Side-chain replacements in a minibinder against a putative transcriptional regulatory protein

The target is a putative transcriptional regulatory protein from Actinomycetota.

Target sequence: MLTCETQGAALARLGRALADPNRCRILVAVLDGVSYPGRLADQLGLSRSNVSNHLACLRGCGLVVATYEGRQVRYSLADAHLARALRELVQVVLAVDTAEPCVDEALR

Starting binder sequence: MKESEKKILEFFEIAYEDWVEDNKEDGFPADVSSLLNNFDDFAAFVWSDFWEEYPEEIPDDEIDPEEFEEVLYEFLEKKK

Predicted complex (target, then binder):
């Protein structure tokens, strides 16, 4: 049975998956239909192994699924609700100057 | 099968070494235990990368993805 605490944990898990800029770029590209690690690497300027590590994180969090298609592996969003939510999230206008770092990013 | 298997095992060594080198600078865990914990994802990477290297040398139907993954898992276990 889902509770407020269970829903909060699910949202926190999603937030951790989205906290990496390159992982977000990969996720948006997958949302736009780019399904293959080689294509993702080429389009985003990332190494193939780095893309694969980010895809592994997304799959482990439940955001994408992998399907073998002959010589290639296709990655797609795991859930239509996620796809709809991401389409809305990328359109959100933040009430701050996004050129300024978040508090958590500023501390090292 | 023996010729294909030998070429596949040689590729596994190269792919593993490249993967470790590529991910050191990116800060991802590159140790064997991490790969085994995320084995399905590493196997998908190696499968795709293998065909980029050998697109015309080995027929598609000669290599079963599940057998490929089993051999790759055993390869990693021996590296522990």
């Amino acid at each position: 049975m889902l509770t407020c605490e269970t829903q909060g944990a699910a949202l926190a898990r999603l937030g951790r998956a989205l906290a990496d800029p390159n992982r977000c770029r990969i996720l948006v590209a997958v949302l736009d239909g780019v399904s293959y690690p080689g294509r993702l690497a080429d389009q985003l300027g990332l190494s193939r192994s780095n893309v694969s590590n980010h895809l592994a994180c997304l799959r482990g969090c439940g955001l994408v699924v992998a399907t073998y298609e002959g010589r290639q592996v296709r990655y797609s969003l795991a859930d239509a609700h996620l796809a709809r939510a991401l389409r809305e999230l990328v359109q959100v206008v933040l009430a701050v100057d996004t050129a300024e770092p978040c508090v958590d990013e500023a501390l090292r | 099968m023996k010729e294909s298997e030998k070429k596949i095992l040689e590729f596994f060594e190269i792919a593993y070494e490249d993967w470790v080198e590529d991910n050191k600078e990116d800060g991802f865990p590159a140790d064997v235990s991490s790969l085994l914990n995320n084995f399905d994802d590493f196997a998908a990477f190696v499968w795709s990368d293998f065909w980029e290297e050998y697109p015309e040398e080995i027929p598609d139907d000669e290599i079963d993805p599940e057998e490929f993954e089993e051999v790759l898992y055993e390869f990693l276990e021996k590296k522990k």

All structures and binding outcomes here are a computer model's predictions, not measurements.

The first design changes E to L at position 52, in the binder's second helix, and predicted affinity is essentially unchanged. Both side chains only graze target R48, so the charge here probably contributes little. The starting binder remains the incumbent, the best design so far.

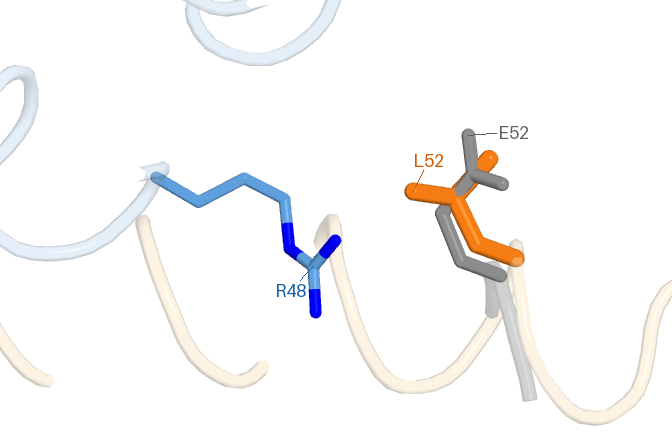
E to L at binder position 52, with the old side chain in gray, the new one in orange and target R48 in blue. Each close-up shows one of several predicted models, with close polar atoms joined by dashes; only those that persist from model to model count as bonds in the text.

Replacing S with E at position 48, in the same helix, makes predicted affinity rise sharply. The serine hardly reaches target R71 and V73. The glutamate lies against target P37 and Q72 and hydrogen bonds to the backbone of G38 and V73. A carboxylate is a good acceptor for backbone NH groups, and the longer side chain probably brings it within range of them. This design becomes the incumbent.

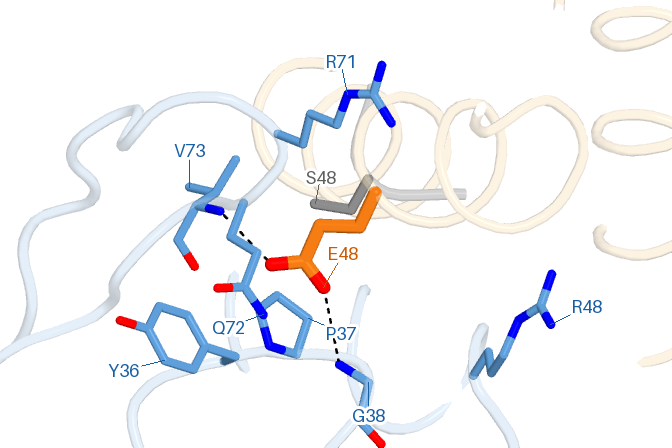
S to E at position 48, with target P37, G38, Q72, V73 and their neighbors.

The next design pairs W to N at position 19, in the first helix, with F to T at position 42, in the second. It scores below the incumbent. Binder N19 trades the tryptophan's packing against target S49 for a hydrogen bond, while T42 loses the backbone hydrogen bond to target S52. Binder D22 also lets go of target S49. Lost aromatic bulk is a plausible cause, but neither replacement is isolated.

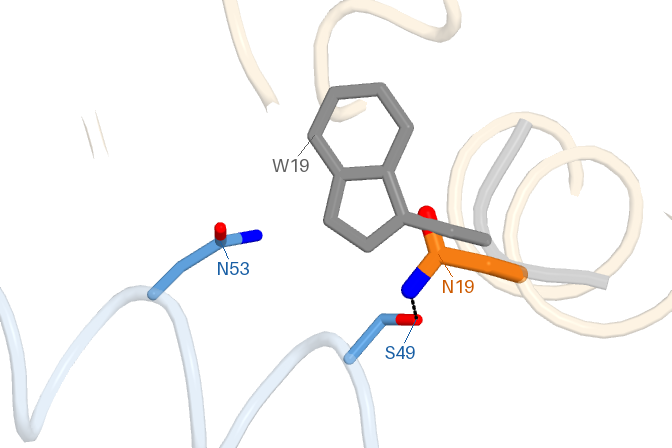
W to N at position 19, with target S49 and N53.

With D to E at position 60, in a binder loop, the design scores level with the incumbent. Either acid forms a salt bridge with target R71, and the glutamate's extra packing against that arginine brings no evident benefit. Binder D60 stays.

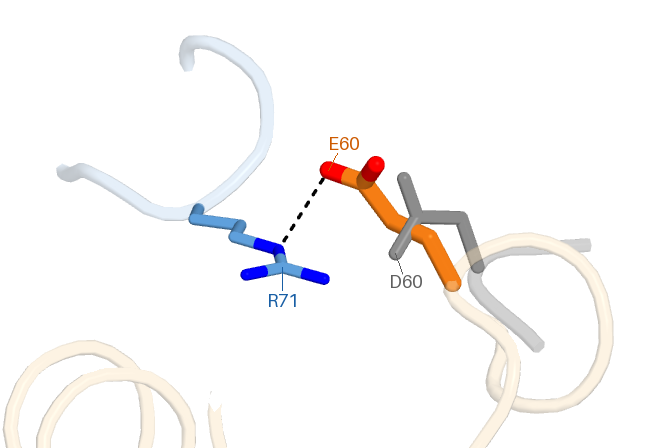
D to E at position 60, beside target R71.

Combining W to F at position 19 with D to E at position 41 is predicted to destabilize the complex greatly. Binder F19 keeps contact with target S49 and adds S52. In the second helix, binder E41 retains the salt bridge to target R59 but loses the aspartate's hydrogen bond and packing with Y75. Binder A44 also leaves target Y75, and binder F42 loses its backbone bond to target S52. The longer acid may unsettle this helix, though the pair alone cannot show which replacement is responsible.

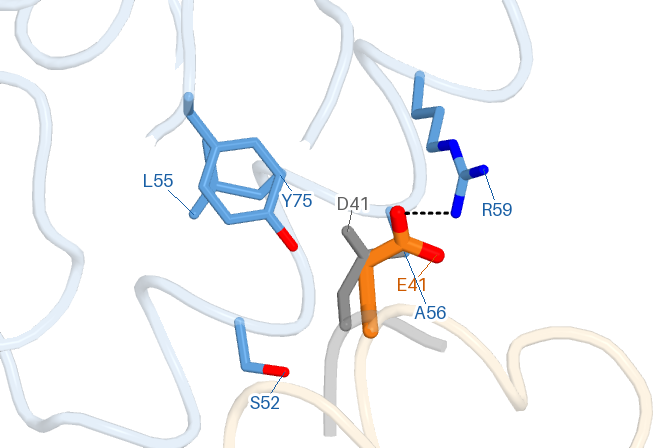
D to E at position 41, with target S52, L55, A56, R59 and Y75.

After E to D at position 48, predicted affinity falls steeply. The aspartate still reaches target P37 and the V73 backbone, and even gains a salt bridge with target R48, but it loses Q72 and the G38 backbone. Since the charge is the same, reach and geometry are the likely issue, and a new salt bridge does not make up for them. Binder E48 stays.

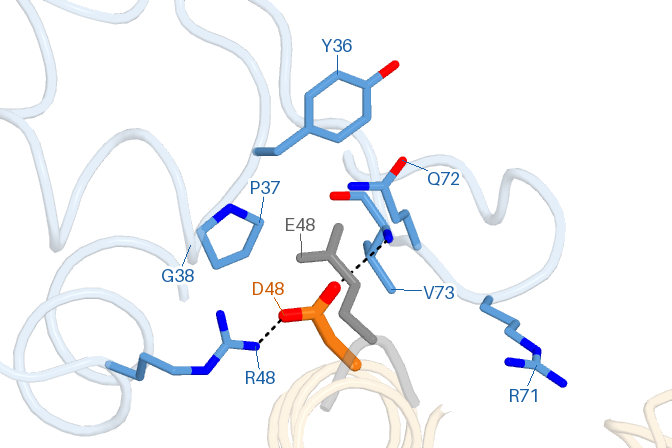
E to D at position 48, with target residues including P37, G38, R48 and V73.

Two loop replacements, P to G at position 55 and D to E at position 60, leave predicted affinity about where it was. Binder residue 55 bonds to target R71 through its backbone, which glycine can do as well as proline. Binder E60 rests against target G70 and R71, this time without the salt bridge, suggesting that the bridge is dispensable. Neither replacement is carried forward.

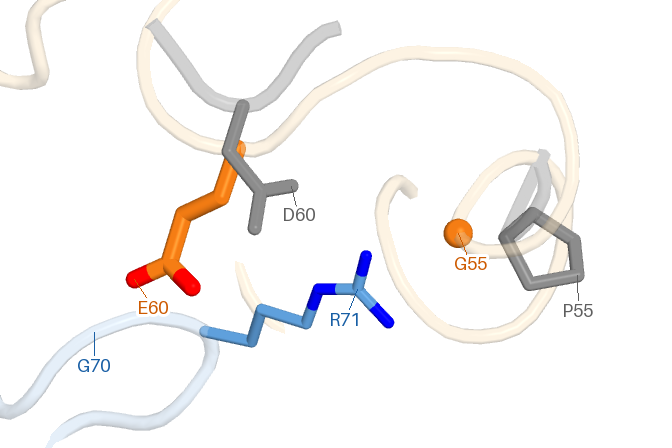
P to G at position 55 and D to E at position 60, with target G70 and R71.

On its own, D to E at position 41 makes the binder less likely to bind, by the model. The glutamate keeps the salt bridge to target R59 and the hydrogen bond to Y75, but binder residues 41 and 42 both lose their backbone hydrogen bonds to target S52. The shorter aspartate probably lets the helix sit closer, and it stays. The drop is smaller than when F19 accompanies this replacement.

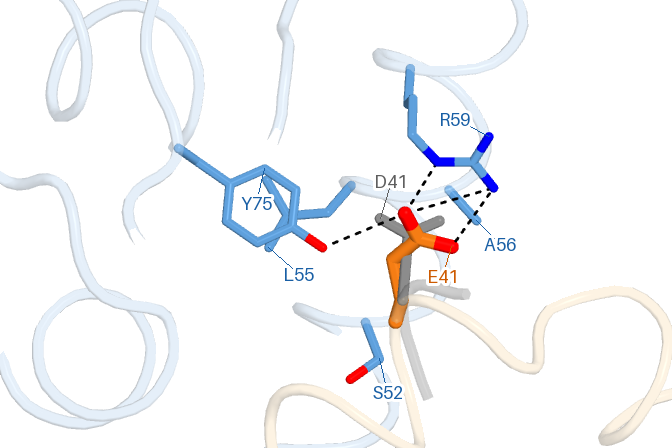
D to E at position 41, among target S52, L55, A56, R59 and Y75.

Changing N to L at position 23, in the first helix, gives a design that scores far below the incumbent. The asparagine hydrogen bonds to target N53, which a leucine side chain cannot do. The model cannot place this binder reliably, so there are no new contacts to inspect, and a need for that polar partner is only an inference.

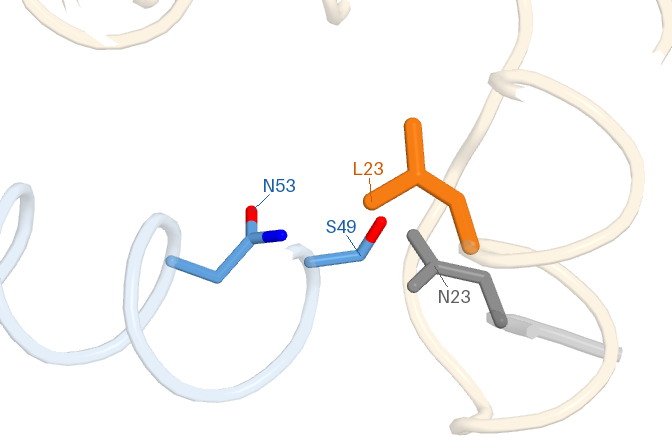
N to L at position 23, with target S49 and N53.

Predicted affinity falls with E to N at position 48 plus D to E at position 60. Binder N48 keeps the hydrogen bond to the target V73 backbone but loses P37 and G38. Binder E60 holds its salt bridge to target R71 and adds a bond to that residue's backbone. Because E60 alone is neutral, the shorter, uncharged side chain at 48 is the likelier cause.

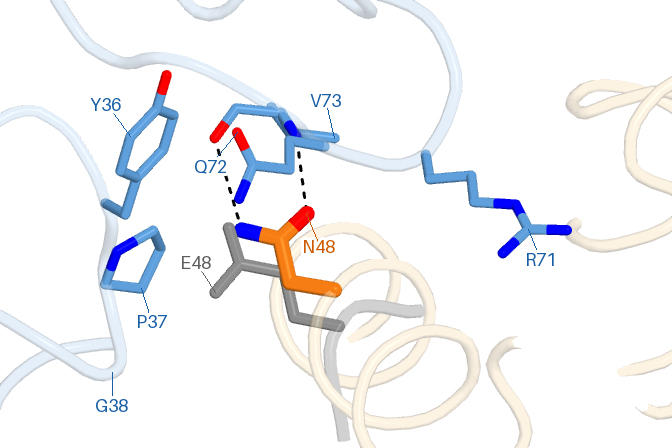
E to N at position 48, with target residues including P37, G38, Q72 and V73.

A design with E to R at position 48 and E to L at position 69 is much less likely to bind, by the model. It puts a positive charge where binder E48 meets the target backbone, and removes the third-helix carboxylate that hydrogen bonds to target Y68. No dependable bound structure emerges, and either replacement could contribute.

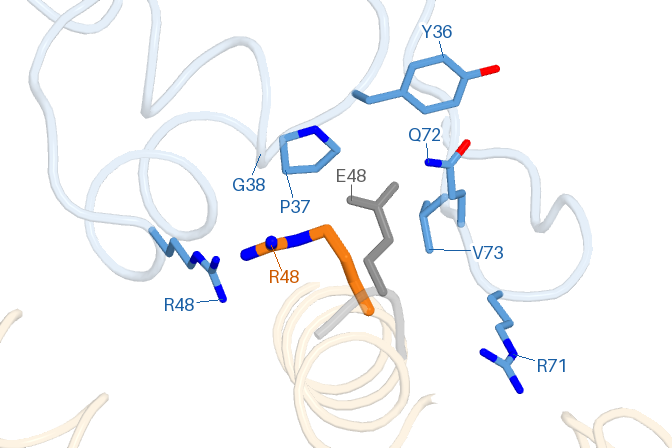
E to R at position 48, with target P37, G38, R48, R71 and nearby residues.

Together, D to H at position 22 and W to F at position 47 are predicted to destabilize the complex. In the first helix, binder H22 touches target S47 and gives up the aspartate's hydrogen bond to S49. In the second, binder F47 still lies against target Y68 and R71, but it has no indole NH to bond with the G70 backbone. Either loss could matter, and both replacements are dropped.

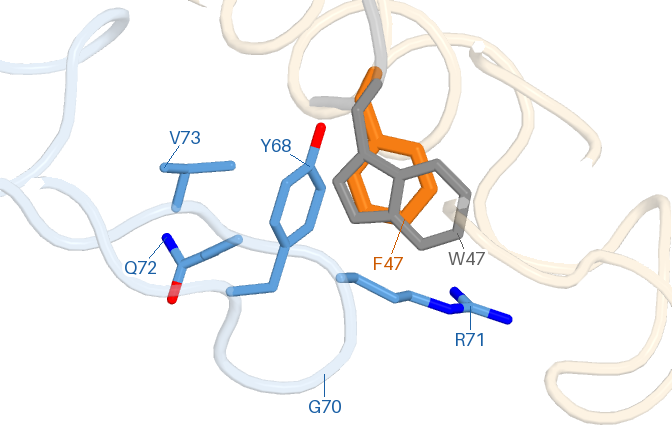
W to F at position 47, with target Y68, G70, R71, Q72 and V73.

Made alone, E to R at position 48 scores far below the incumbent, again without a reliable placement on the target. The arginine is therefore enough for a large predicted loss, with no change at position 69. It cannot accept the hydrogen bonds that glutamate takes from the target backbone, and target R48 and R71 may repel it.

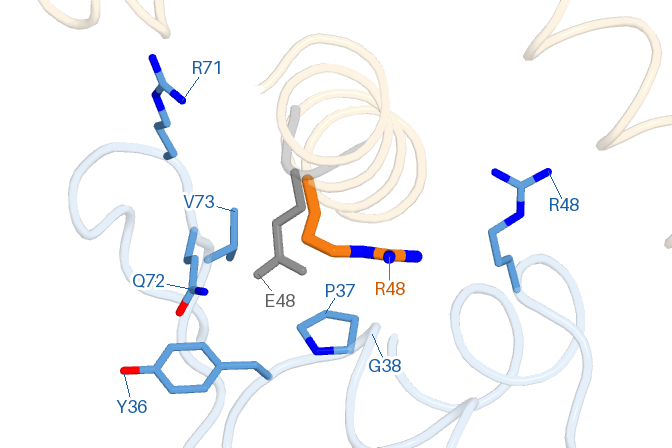
E to R at position 48, with target residues including G38, R48, R71 and V73.

With D to K at position 49, in the second helix, predicted affinity falls a long way. The aspartate forms a salt bridge with target R48, whereas the lysine scarcely meets it. Binder D41 and F42 also lose their backbone bonds to target S52. Reversing the charge probably turns attraction into repulsion and disturbs the seating of the helix. The incumbent stands.

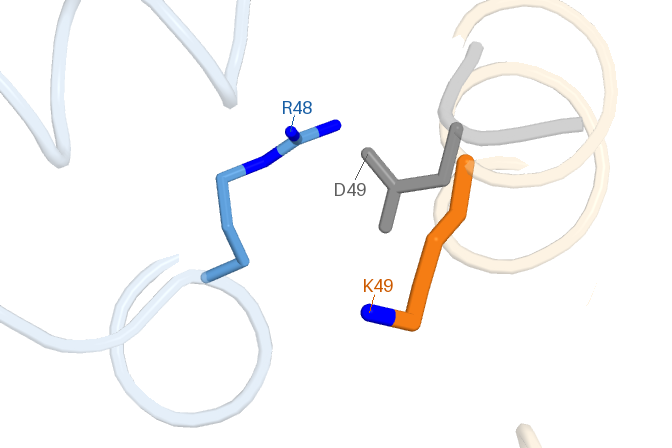
D to K at position 49, beside target R48.

Replacing W with K at position 51, further along that helix, is predicted to destabilize the complex severely. The tryptophan rests against target R71, and aromatic rings are good partners for an arginine's flat, charged end. Lysine offers a like charge instead. That explanation is tentative, since the model finds no trustworthy arrangement for this complex.

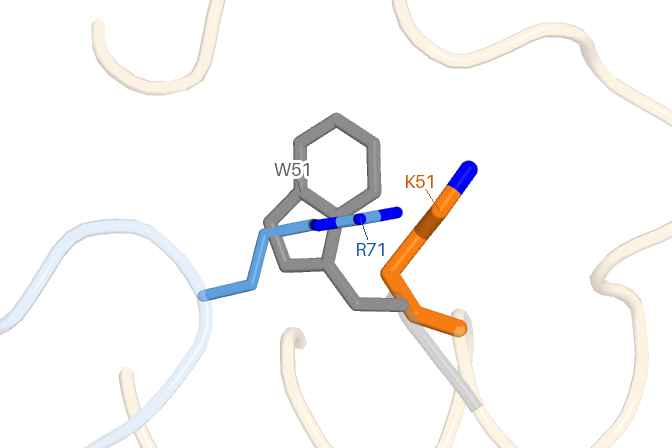
W to K at position 51, beside target R71.

The next design pairs D to G at position 22 with E to K at position 69, and it scores above the incumbent. Binder G22 loses the hydrogen bond to target S49, and binder K69 keeps its packing against target Y68 but not the hydrogen bond. Meanwhile, binder N23 gains backbone and side-chain bonds to target S49, and binder F45 reaches target A41. Glycine may let the first helix settle closer, but the credit cannot be divided. Both replacements enter the new incumbent.

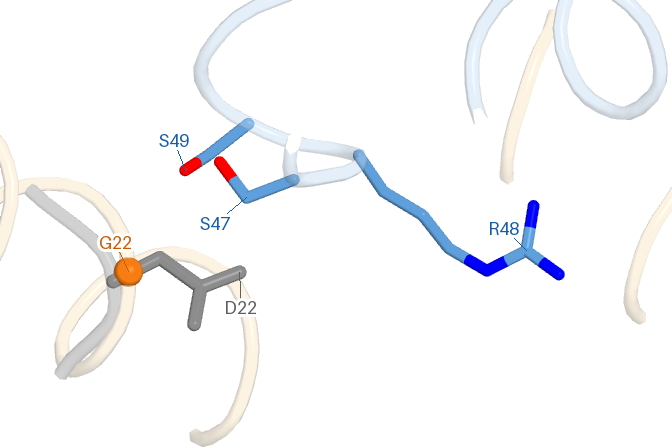
D to G at position 22, with target S47, R48 and S49.

Predicted affinity holds steady after P to A at position 65, in the third helix. Both residues sit against target Y68, so a small nonpolar surface seems sufficient there. The incumbent keeps P65.

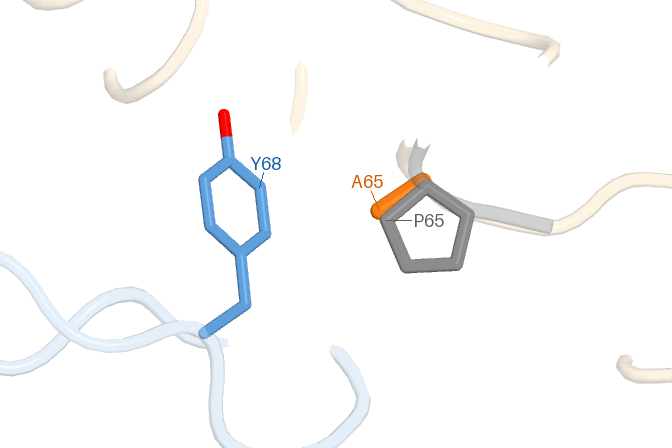
P to A at position 65, beside target Y68.

With W to F at position 19 alone, predicted affinity rises, and the replacement is kept. Where tryptophan touches target S49, phenylalanine fits against R48, S49 and S52, and binder D41 regains its backbone bond to target S52. The smaller ring apparently fits well enough to offset some losses, including the bond from binder E48 to target G38. The same F19 appears in the much lower-scoring design with E41, made before positions 22 and 69 changed, so a poor pair does not rule out each member.

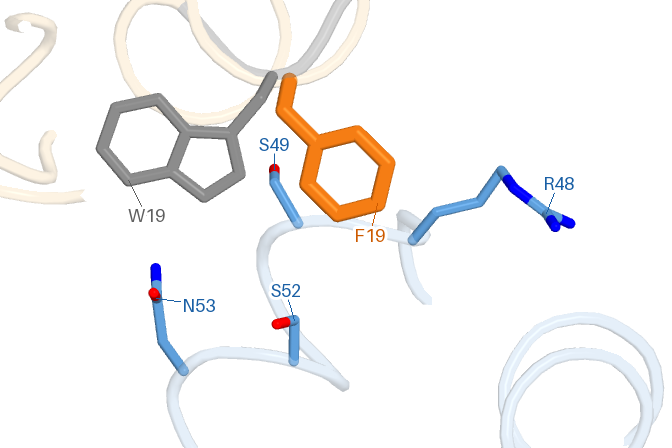
W to F at position 19, with target R48, S49, S52 and N53.

This design is the best overall, carrying F19, G22, E48 and K69. It scores far above the start, and its interface is predicted with confidence.

Final binder sequence: MKESEKKILEFFEIAYEDFVEGNKEDGFPADVSSLLNNFDDFAAFVWEDFWEEYPEEIPDDEIDPEEFKEVLYEFLEKKK

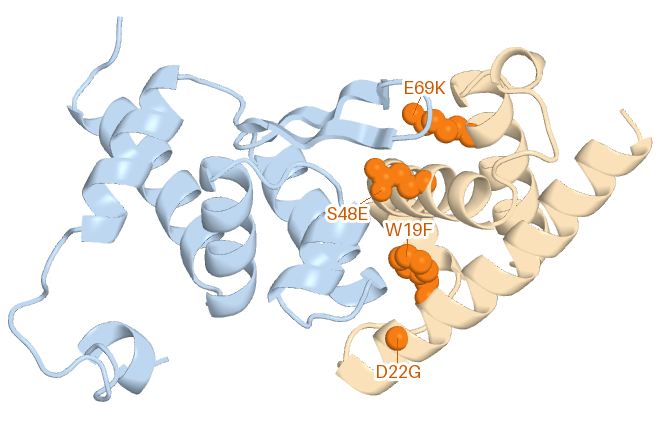
The final complex, with the target in pale blue, the binder in pale orange and side chains that differ from the start as orange spheres.

The predictions favor a second helix with acids of particular lengths. Binder position 48 wants glutamate, which reaches target P37, Q72 and the V73 backbone. Position 41 prefers aspartate, facing target R59 and Y75 while the binder backbone bonds to target S52. Position 49 favors an acid opposite target R48. The same helix supplies aromatic surfaces, with binder F45 against target P37, R48, V51 and S52, binder W47 against target Y68 and R71, and binder W51 against target R71.

In the binder's first helix, the predictions favor phenylalanine at 19 and an asparagine at 23 that bonds to target N53. Glycine at 22 and lysine at 69 are supported only as a pair, while binder positions 52, 55, 60 and 65 tolerate the replacements tried. The model disfavors positive charges at binder positions 48, 49 and 51, leucine at 23, and swapping one acid for the other at 41 or 48, where a single methylene group changes predicted binding.